Scientist: The target is human spectrin beta chain, non-erythrocytic 5 (SPTBN5): TPTMEGSLEFKQHLLPGGRQPSSSSWDSCRGNLQGSSLSLFLDERMAAEKVASIALLDLTGARCERLRGRHGRKHTFSLRLTSGAEILFAAPSEEQAESWWRALGSTAA

The starting nanobody, numbered sequentially along its chain, is: EVQVVESGGGLVQPGGSLRLSCAASGFSLSTSGVGMGWYRQAPGNQHERVAIITSGGSTNYPDSVKGRFTISRDNAKNTGYLQMNSLKSEDTAVYYCATRVDYTFSAIWDYWGQGTQVTVSS

Computed backbone of the complex, before any changes:
Amino acid sequence: TPTMEGSLEFKQHLLPGGRQPSSSSWDSCRGNLQGSSLSLFLDERMAAEKVASIALLDLTGARCERLRGRHGRKHTFSLRLTSGAEILFAAPSEEQAESWWRALGSTAA
Amino acid sequence: EVQVVESGGGLVQPGGSLRLSCAASGFSLSTSGVGMGWYRQAPGNQHERVAIITSGGSTNYPDSVKGRFTISRDNAKNTGYLQMNSLKSEDTAVYYCATRVDYTFSAIWDYWGQGTQVTVSS
């Protein structure tokens, strides 16, 4: 049973090493947090199959910060991985953004 | 040095086809956990995902290209492909290849190419 699951938008802001991606845009996914791992799936069919994630992120040592509607979305938070990569997320509501932020913050510690 | 380099862009008439290539070096596409994606940007527009293939082989396309574009890869040639059929003027853009080297679980995309121009015009 996941610690948390739900719809998110995401955008990879920085690559490992803090490098800039050639293309960066918001996209939709379903997020699934289990233990220290966050899986992202592009659609409900893929999430239901569990093996079709577009990313499986290790949150050990990661930092999660609330943002204030930067980057063209309202209910946002960032996840900075130890690799130097940074992914921005947007939730459908402020309540859900808070829930994700708290769950991700407790896992990353 | 790890890199990916796009090629295959060019000028094509509406209704035509092109196949873009994404040549990988410094790592193997056959490595477990490696995924690939294609993105595009037209002048004045946001970047748009056009195709993703996961490490497990699952693919995903937005409605704007579904049925017309196909992502694939050839592990023996260490190269990914985007087959683009029934091209329209709105497909005119710079196309970028991205890869995820998943054995570190450290990013959604690790490496990006510098882009290849596709122009669909009479």
């Amino acid at each position: 049973t996941p610690t948390m699951e739900g719809s998110l938008e995401f955008k990879q802001h920085l690559l490992p090493g803090g490098r800039q991606p050639s293309s960066s845009s918001w996209d939709s996914c379903r997020g699934n947090l289990q233990g220290s791992s966050l899986s992202l799936f592009l659609d409900e069919r893929m999430a239901a199959e569990k093996v079709a994630s577009i990313a499986l992120l290790d949150l050990t040592g990661a930092r999660c910060e609330r943002l204030r509607g930067r980057h063209g979305r309202k209910h946002t938070f960032s996840l900075r991985l130890t690799s130097g990569a940074e992914i921005l997320f947007a939730a459908p509501s402020e309540e859900q953004a808070e829930s994700w932020w708290r769950a991700l913050g407790s896992t990353a510690a | 040095e790890v890199q990916v380099v796009e090629s295959g862009g060019g000028l094509v008439q509406p209704g035509g086809s092109l196949r873009l290539s994404c040549a990988a070096s410094g790592f193997s596409l056959s490595t477990s956990g490696v995924g690939m994606g294609w993105y595009r940007q037209a002048p004045g527009n946001q970047h748009e995902r056009v195709a993703i293939i996961t490490s497990g082989g699952s693919t995903n396309y937005p409605d704007s290209v579904k049925g017309r574009f196909t992502i694939s890869r050839d592990n023996a040639k260490n190269t990914g492909y985007l087959q683009m059929n029934s091209l329209k003027s709105e497909d005119t853009a710079v196309y970028y290849c991205a890869t995820r080297v998943d054995y570190t679980f450290s990013a959604i995309w690790d490496y990006w190419g510098q882009g290849t121009q596709v122009t669909v015009s009479s």

Colleague: All structures and outcomes here are computed predictions, not measurements, so real binding may differ.

Scientist: What happens with T54→Y/S58→Y, in the binder's CDR2?

Colleague: Predicted affinity is essentially unchanged. The original threonine and serine only graze the target. Binder Y54 now rests against target A52 and I54, and Y58 against target M46 and A52, but binder N60 loses its hydrogen bond to target D43. The gains and the loss may cancel. The starting sequence remains the working design.

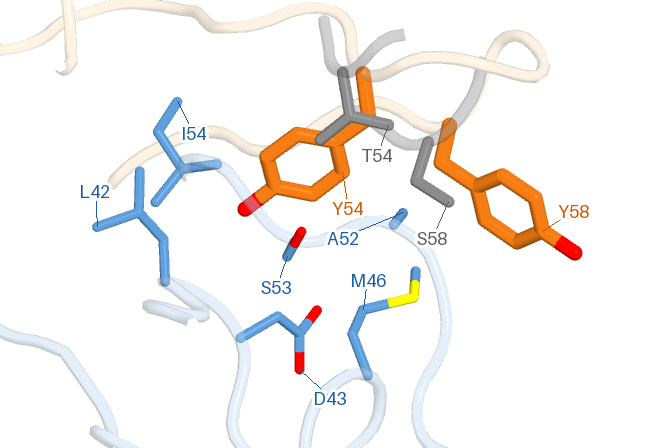
T54→Y/S58→Y beside target D43, M46, A52 and I54, with old side chains in gray, new ones in orange and target residues in blue. Only one of the repeated predictions is pictured each time, with dashes for its possible hydrogen bonds; the text counts only contacts that most of the models share.

Scientist: What about R100→I, in CDR3?

Colleague: It ranks far worse and is dropped. Binder R100 hydrogen-bonds to the backbone of target I54 and lies against A55. With isoleucine, the binder has no reliable placement, so there are no new contacts to compare. The site probably needs arginine's reach and hydrogen-bond donors, which an isoleucine side chain lacks.

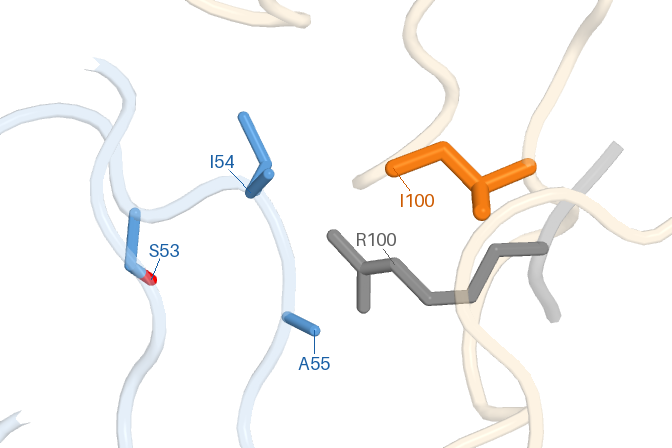
R100→I with target S53, I54 and A55.

Scientist: And S58→Y/I108→F, spanning CDR2 and CDR3?

Colleague: Predicted affinity decreases sharply, and neither substitution is kept. Binder I108 sits among target F10, L40, A55 and I87, a hydrophobic patch on the strands, whereas the variant's binding position is uncertain. A phenylalanine ring may be too bulky there. Y58 is tolerated in the first step, which casts suspicion on F108 without isolating it.

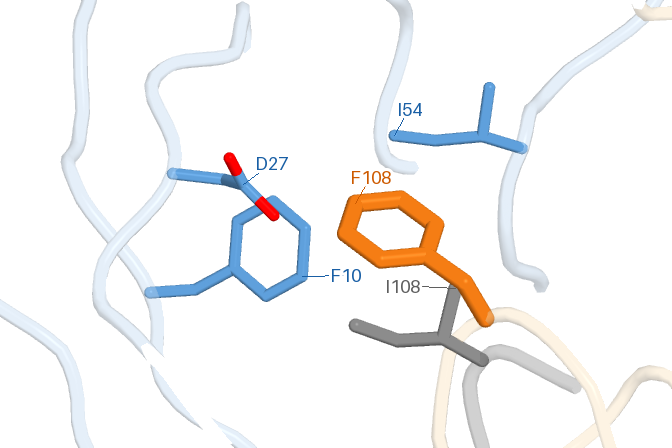
I108→F with target F10, D27 and I54, the old binder superimposed on the new pose.

Scientist: How does S58→Y/S106→H fare, in the same two loops?

Colleague: It ranks far better and becomes the working design. Binder Y58 packs against target M46 and A52, which serine hardly reaches. Binder H106 keeps the backbone hydrogen bond to target S83 and now leans on that residue too. Elsewhere, binder T54 meets target A52 and binder I108 meets target I54, while binder R49 loses its packing on target D27. Both rings plausibly fill space that the serines leave open, but neither can take the credit alone.

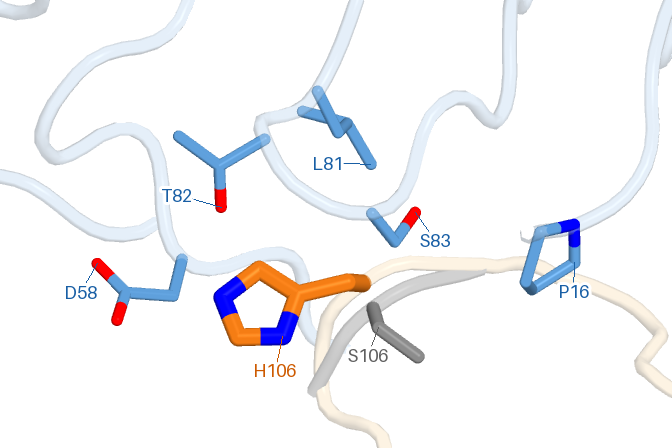
S106→H with target P16, D58, T82 and S83.

Scientist: What does I108→Q do in CDR3?

Colleague: It brings a large decrease in predicted affinity, so isoleucine stays. Binder I108 touches target F10, L40, I54, A55 and I87, and its backbone bonds to target Q12. With glutamine, no dependable complex emerges. Burying a polar amide among those hydrophobic groups is probably costly. Taken with the phenylalanine variant, this suggests that both greasiness and shape matter.

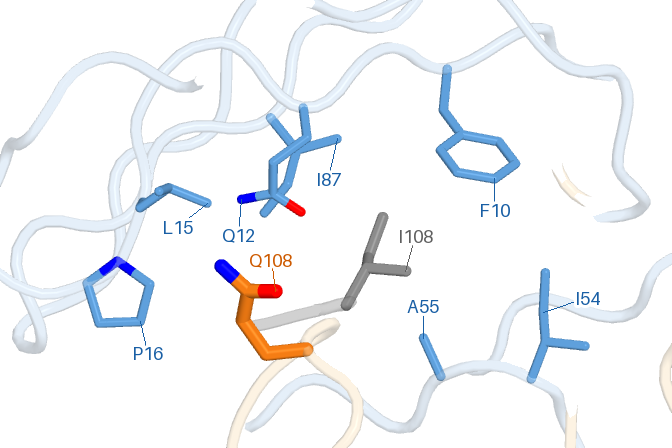
I108→Q with target F10, Q12, I54, A55 and I87.

Scientist: And F105→Y, also in CDR3?

Colleague: The ranking hardly moves, and F105 is retained. Either ring lies on target L56, and either residue pairs backbone to backbone with target D58, so the added hydroxyl seems to have little to do. In the binder's framework, Y96 gains contact with target S23 as Y39 loses it.

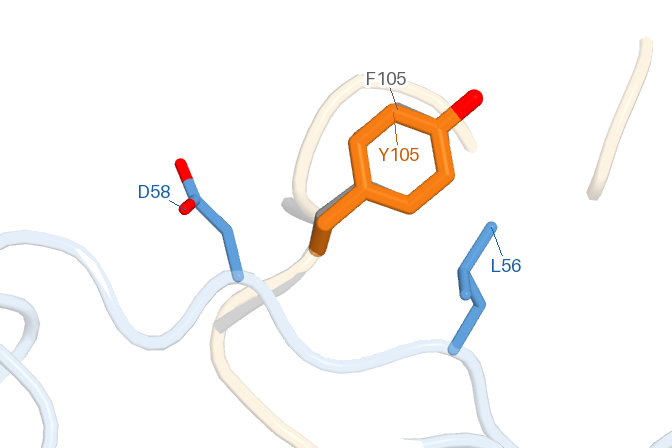
F105→Y with target L56 and D58.

Scientist: What comes of I52→F, in CDR2?

Colleague: That ranks far worse and is set aside. Binder I52 rests on target L42, and phenylalanine reaches target M46 and I54 as well. But the framework contacts shift: binder Y39 and H47 leave target S23, and H47 loses its backbone hydrogen bond to target S25. Binder Y39 bonds to target D27 instead, and binder Q46 to target R73. The larger ring may push the nanobody into a less favorable seating, despite touching more of the target locally.

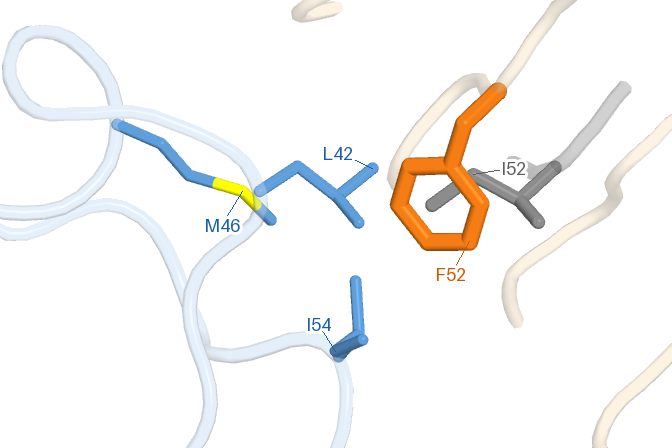
I52→F with target L42, M46 and I54.

Scientist: How about V34→M/F105→Y/H106→R, across CDR1 and CDR3?

Colleague: Predicted affinity stays about level, and the working design stands. Neither valine nor methionine at binder position 34 consistently touches the target. Binder Y105 keeps the phenylalanine's contacts and adds target L57. Binder R106 keeps the histidine's contacts with target S83 and adds a hydrogen bond to T82. These gains may be offset as binder Y39 leaves target S23 and binder T54 leaves target A52.

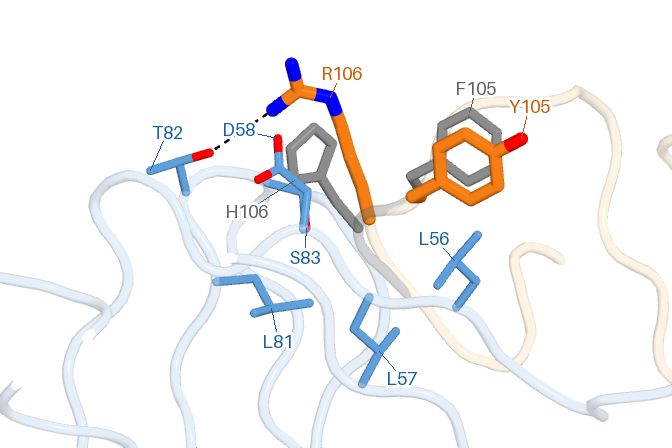
F105→Y/H106→R with target L56, L57, D58, T82 and S83.

Scientist: What is the effect of T54→V, in CDR2?

Colleague: Predicted affinity increases, and V54 joins the working design. Both side chains sit against target A52, and binder N60 loses its hydrogen bond to target D43, so the contacts do not explain the gain. Valine replaces threonine's hydroxyl with a methyl, which may suit a nonpolar neighbor without the bulk of the earlier tyrosine.

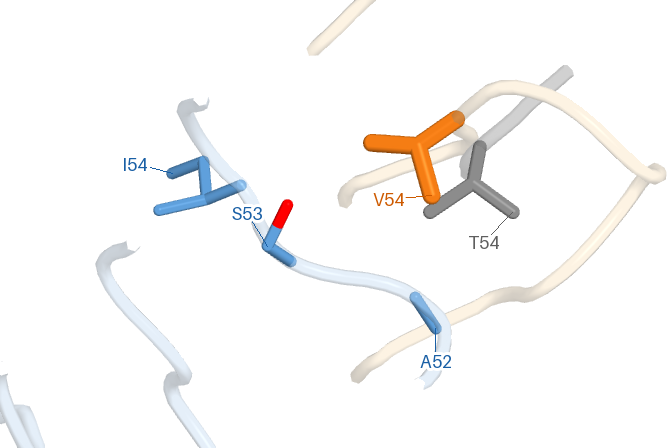
T54→V with target A52, S53 and I54.

Scientist: And M36→V/V101→G, in CDR1 and CDR3?

Colleague: This step ranks better, and both substitutions are carried forward. Neither position has lasting contact with the target, before or after. However, binder Y103 now settles against target P16 and S83, and binder H106 moves its packing from target S83 to target D58. The smaller residues may let CDR3 lie differently, though their separate contributions are unknown.

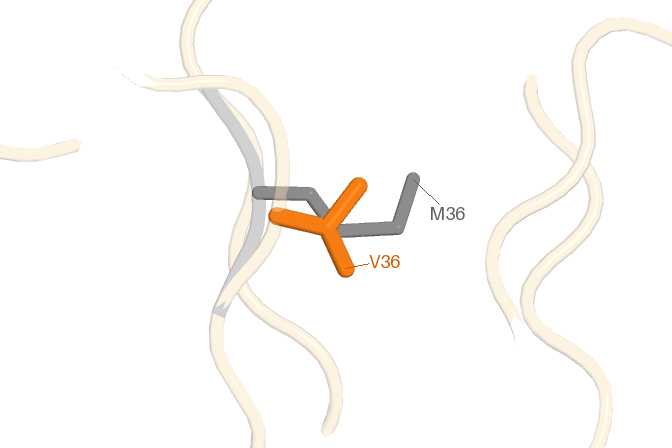
M36→V, with no target residue near enough to be drawn.

Scientist: What does F105→Y/H106→R do in this version of CDR3?

Colleague: Predicted affinity decreases slightly, so the pair is left out. Binder Y105 makes the same contacts as phenylalanine. Binder R106 keeps the backbone bond to target S83 but packs against target P16 and S83 in place of D58. Binder Y103 loses target P16, perhaps because arginine competes for it. Other packing changes run both ways, with binder I108 gaining target L40 and binder R49 losing target L42, for example.

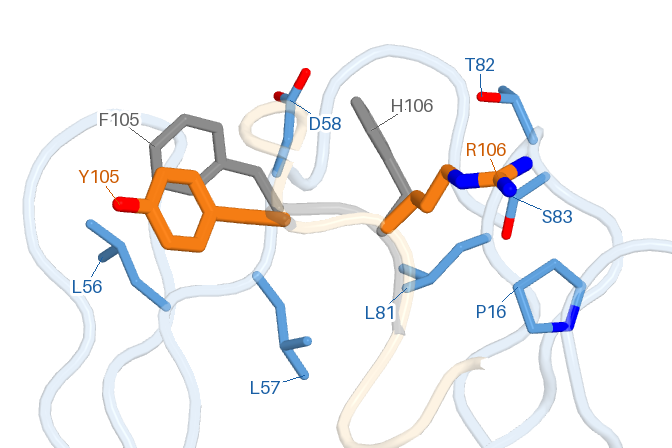
F105→Y/H106→R with target P16, L56, D58 and S83.

Scientist: And F105→Y alone on this working design?

Colleague: It ranks about the same and is not adopted. The contact with target L56 and the backbone bond to target D58 persist. Binder Y58 picks up target V51, while binder I108 loses its packing on target Q12. Tyrosine again looks neutral, which points to arginine as the source of the previous step's small decline.

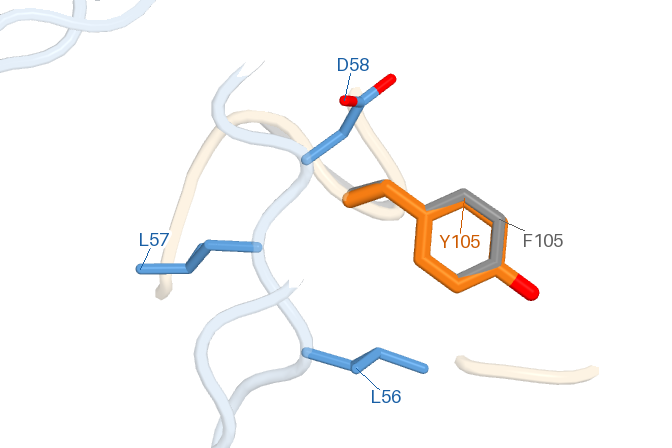
F105→Y with target L56, L57 and D58.

Scientist: What happens with I52→T/H106→R, in CDR2 and CDR3?

Colleague: There is no appreciable change in predicted affinity, and the working design stays. Binder I52 touches target L42 and I54, while threonine keeps only I54. Binder R106 holds the backbone bond to target S83 and trades target D58 for P16, which binder Y103 again loses. In the framework, binder Y39 gains target S23 and S25, H47 loses its bond to S25, and R49 shifts its packing from target L42 to D27. A small branched residue seems tolerable at binder position 52, at least in this pairing, and any cost of arginine appears to depend on context.

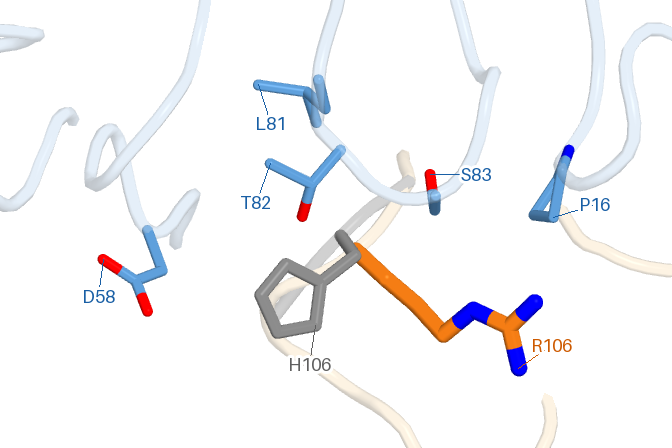
H106→R with target P16, D58 and S83.

Scientist: How does Y58→D/H106→W/D110→W fare, in those same loops?

Colleague: It ranks far worse and is discarded. In the working design, binder Y58 lies on target A52, H106 contacts target D58 and S83, and D110 makes a backbone hydrogen bond to target R19. The variant cannot be placed with confidence. Aspartate puts a charge beside a nonpolar spot, and the tryptophans may crowd CDR3, but no single substitution can be blamed.

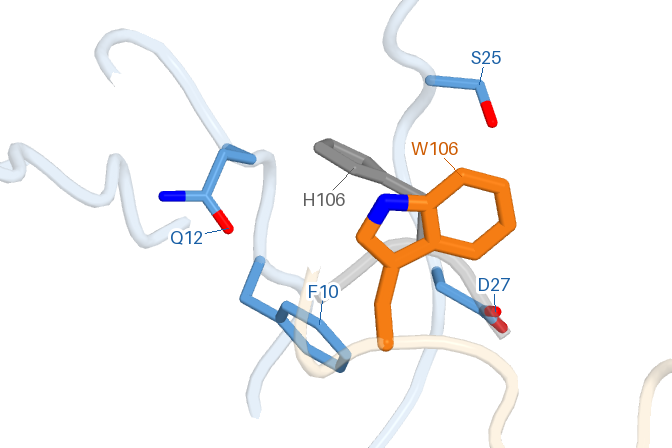
H106→W with target F10, Q12, S25 and D27, the old binder superimposed on the new pose.

Scientist: Which design ranks best overall?

Colleague: The one carrying M36→V/T54→V/S58→Y/V101→G/S106→H. It ranks far better than the start, and its interface is predicted with confidence: EVQVVESGGGLVQPGGSLRLSCAASGFSLSTSGVGVGWYRQAPGNQHERVAIIVSGGYTNYPDSVKGRFTISRDNAKNTGYLQMNSLKSEDTAVYYCATRGDYTFHAIWDYWGQGTQVTVSS

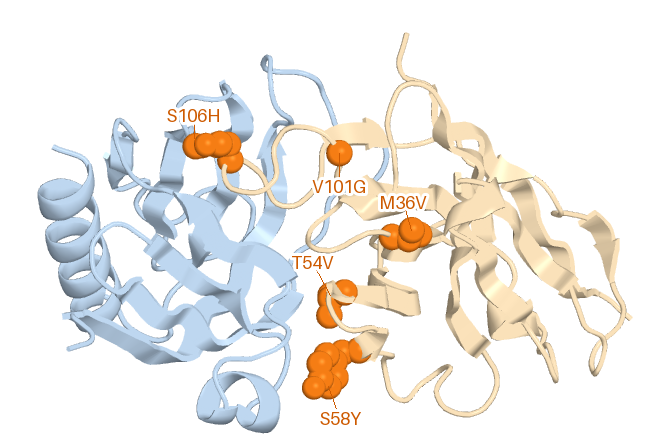
The whole final complex, with the target in pale blue, the binder in pale orange and side chains that differ from the start as orange spheres.

Scientist: So what does this target want from a binder?

Colleague: The predictions favor a CDR3 with a branched hydrophobic residue, I108, against target F10, I54 and I87, and a long hydrogen-bond donor, R100, reaching the backbone of target I54. The loop's own backbone bonds to target Q12, R19, D58 and S83. Binder position 105 accepts phenylalanine or tyrosine over target L56, and histidine suits 106, where arginine brings no advantage.

In CDR2, they favor compact side chains at 52 and 54, with V54 beside target A52. Binder Y58 covers that alanine too, and is favored together with H106. Smaller residues at binder 36 and 101 help as a pair, apparently indirectly. The framework also carries part of the interface, although it is never varied: binder H47, Y96 and W112 meet the target loop around S23, and binder R49 forms a salt bridge with target D27.

The predictions disfavor glutamine and probably phenylalanine at binder 108, isoleucine at 100, a bulky ring at 52, and aspartate at 58 combined with tryptophans at 106 and 110.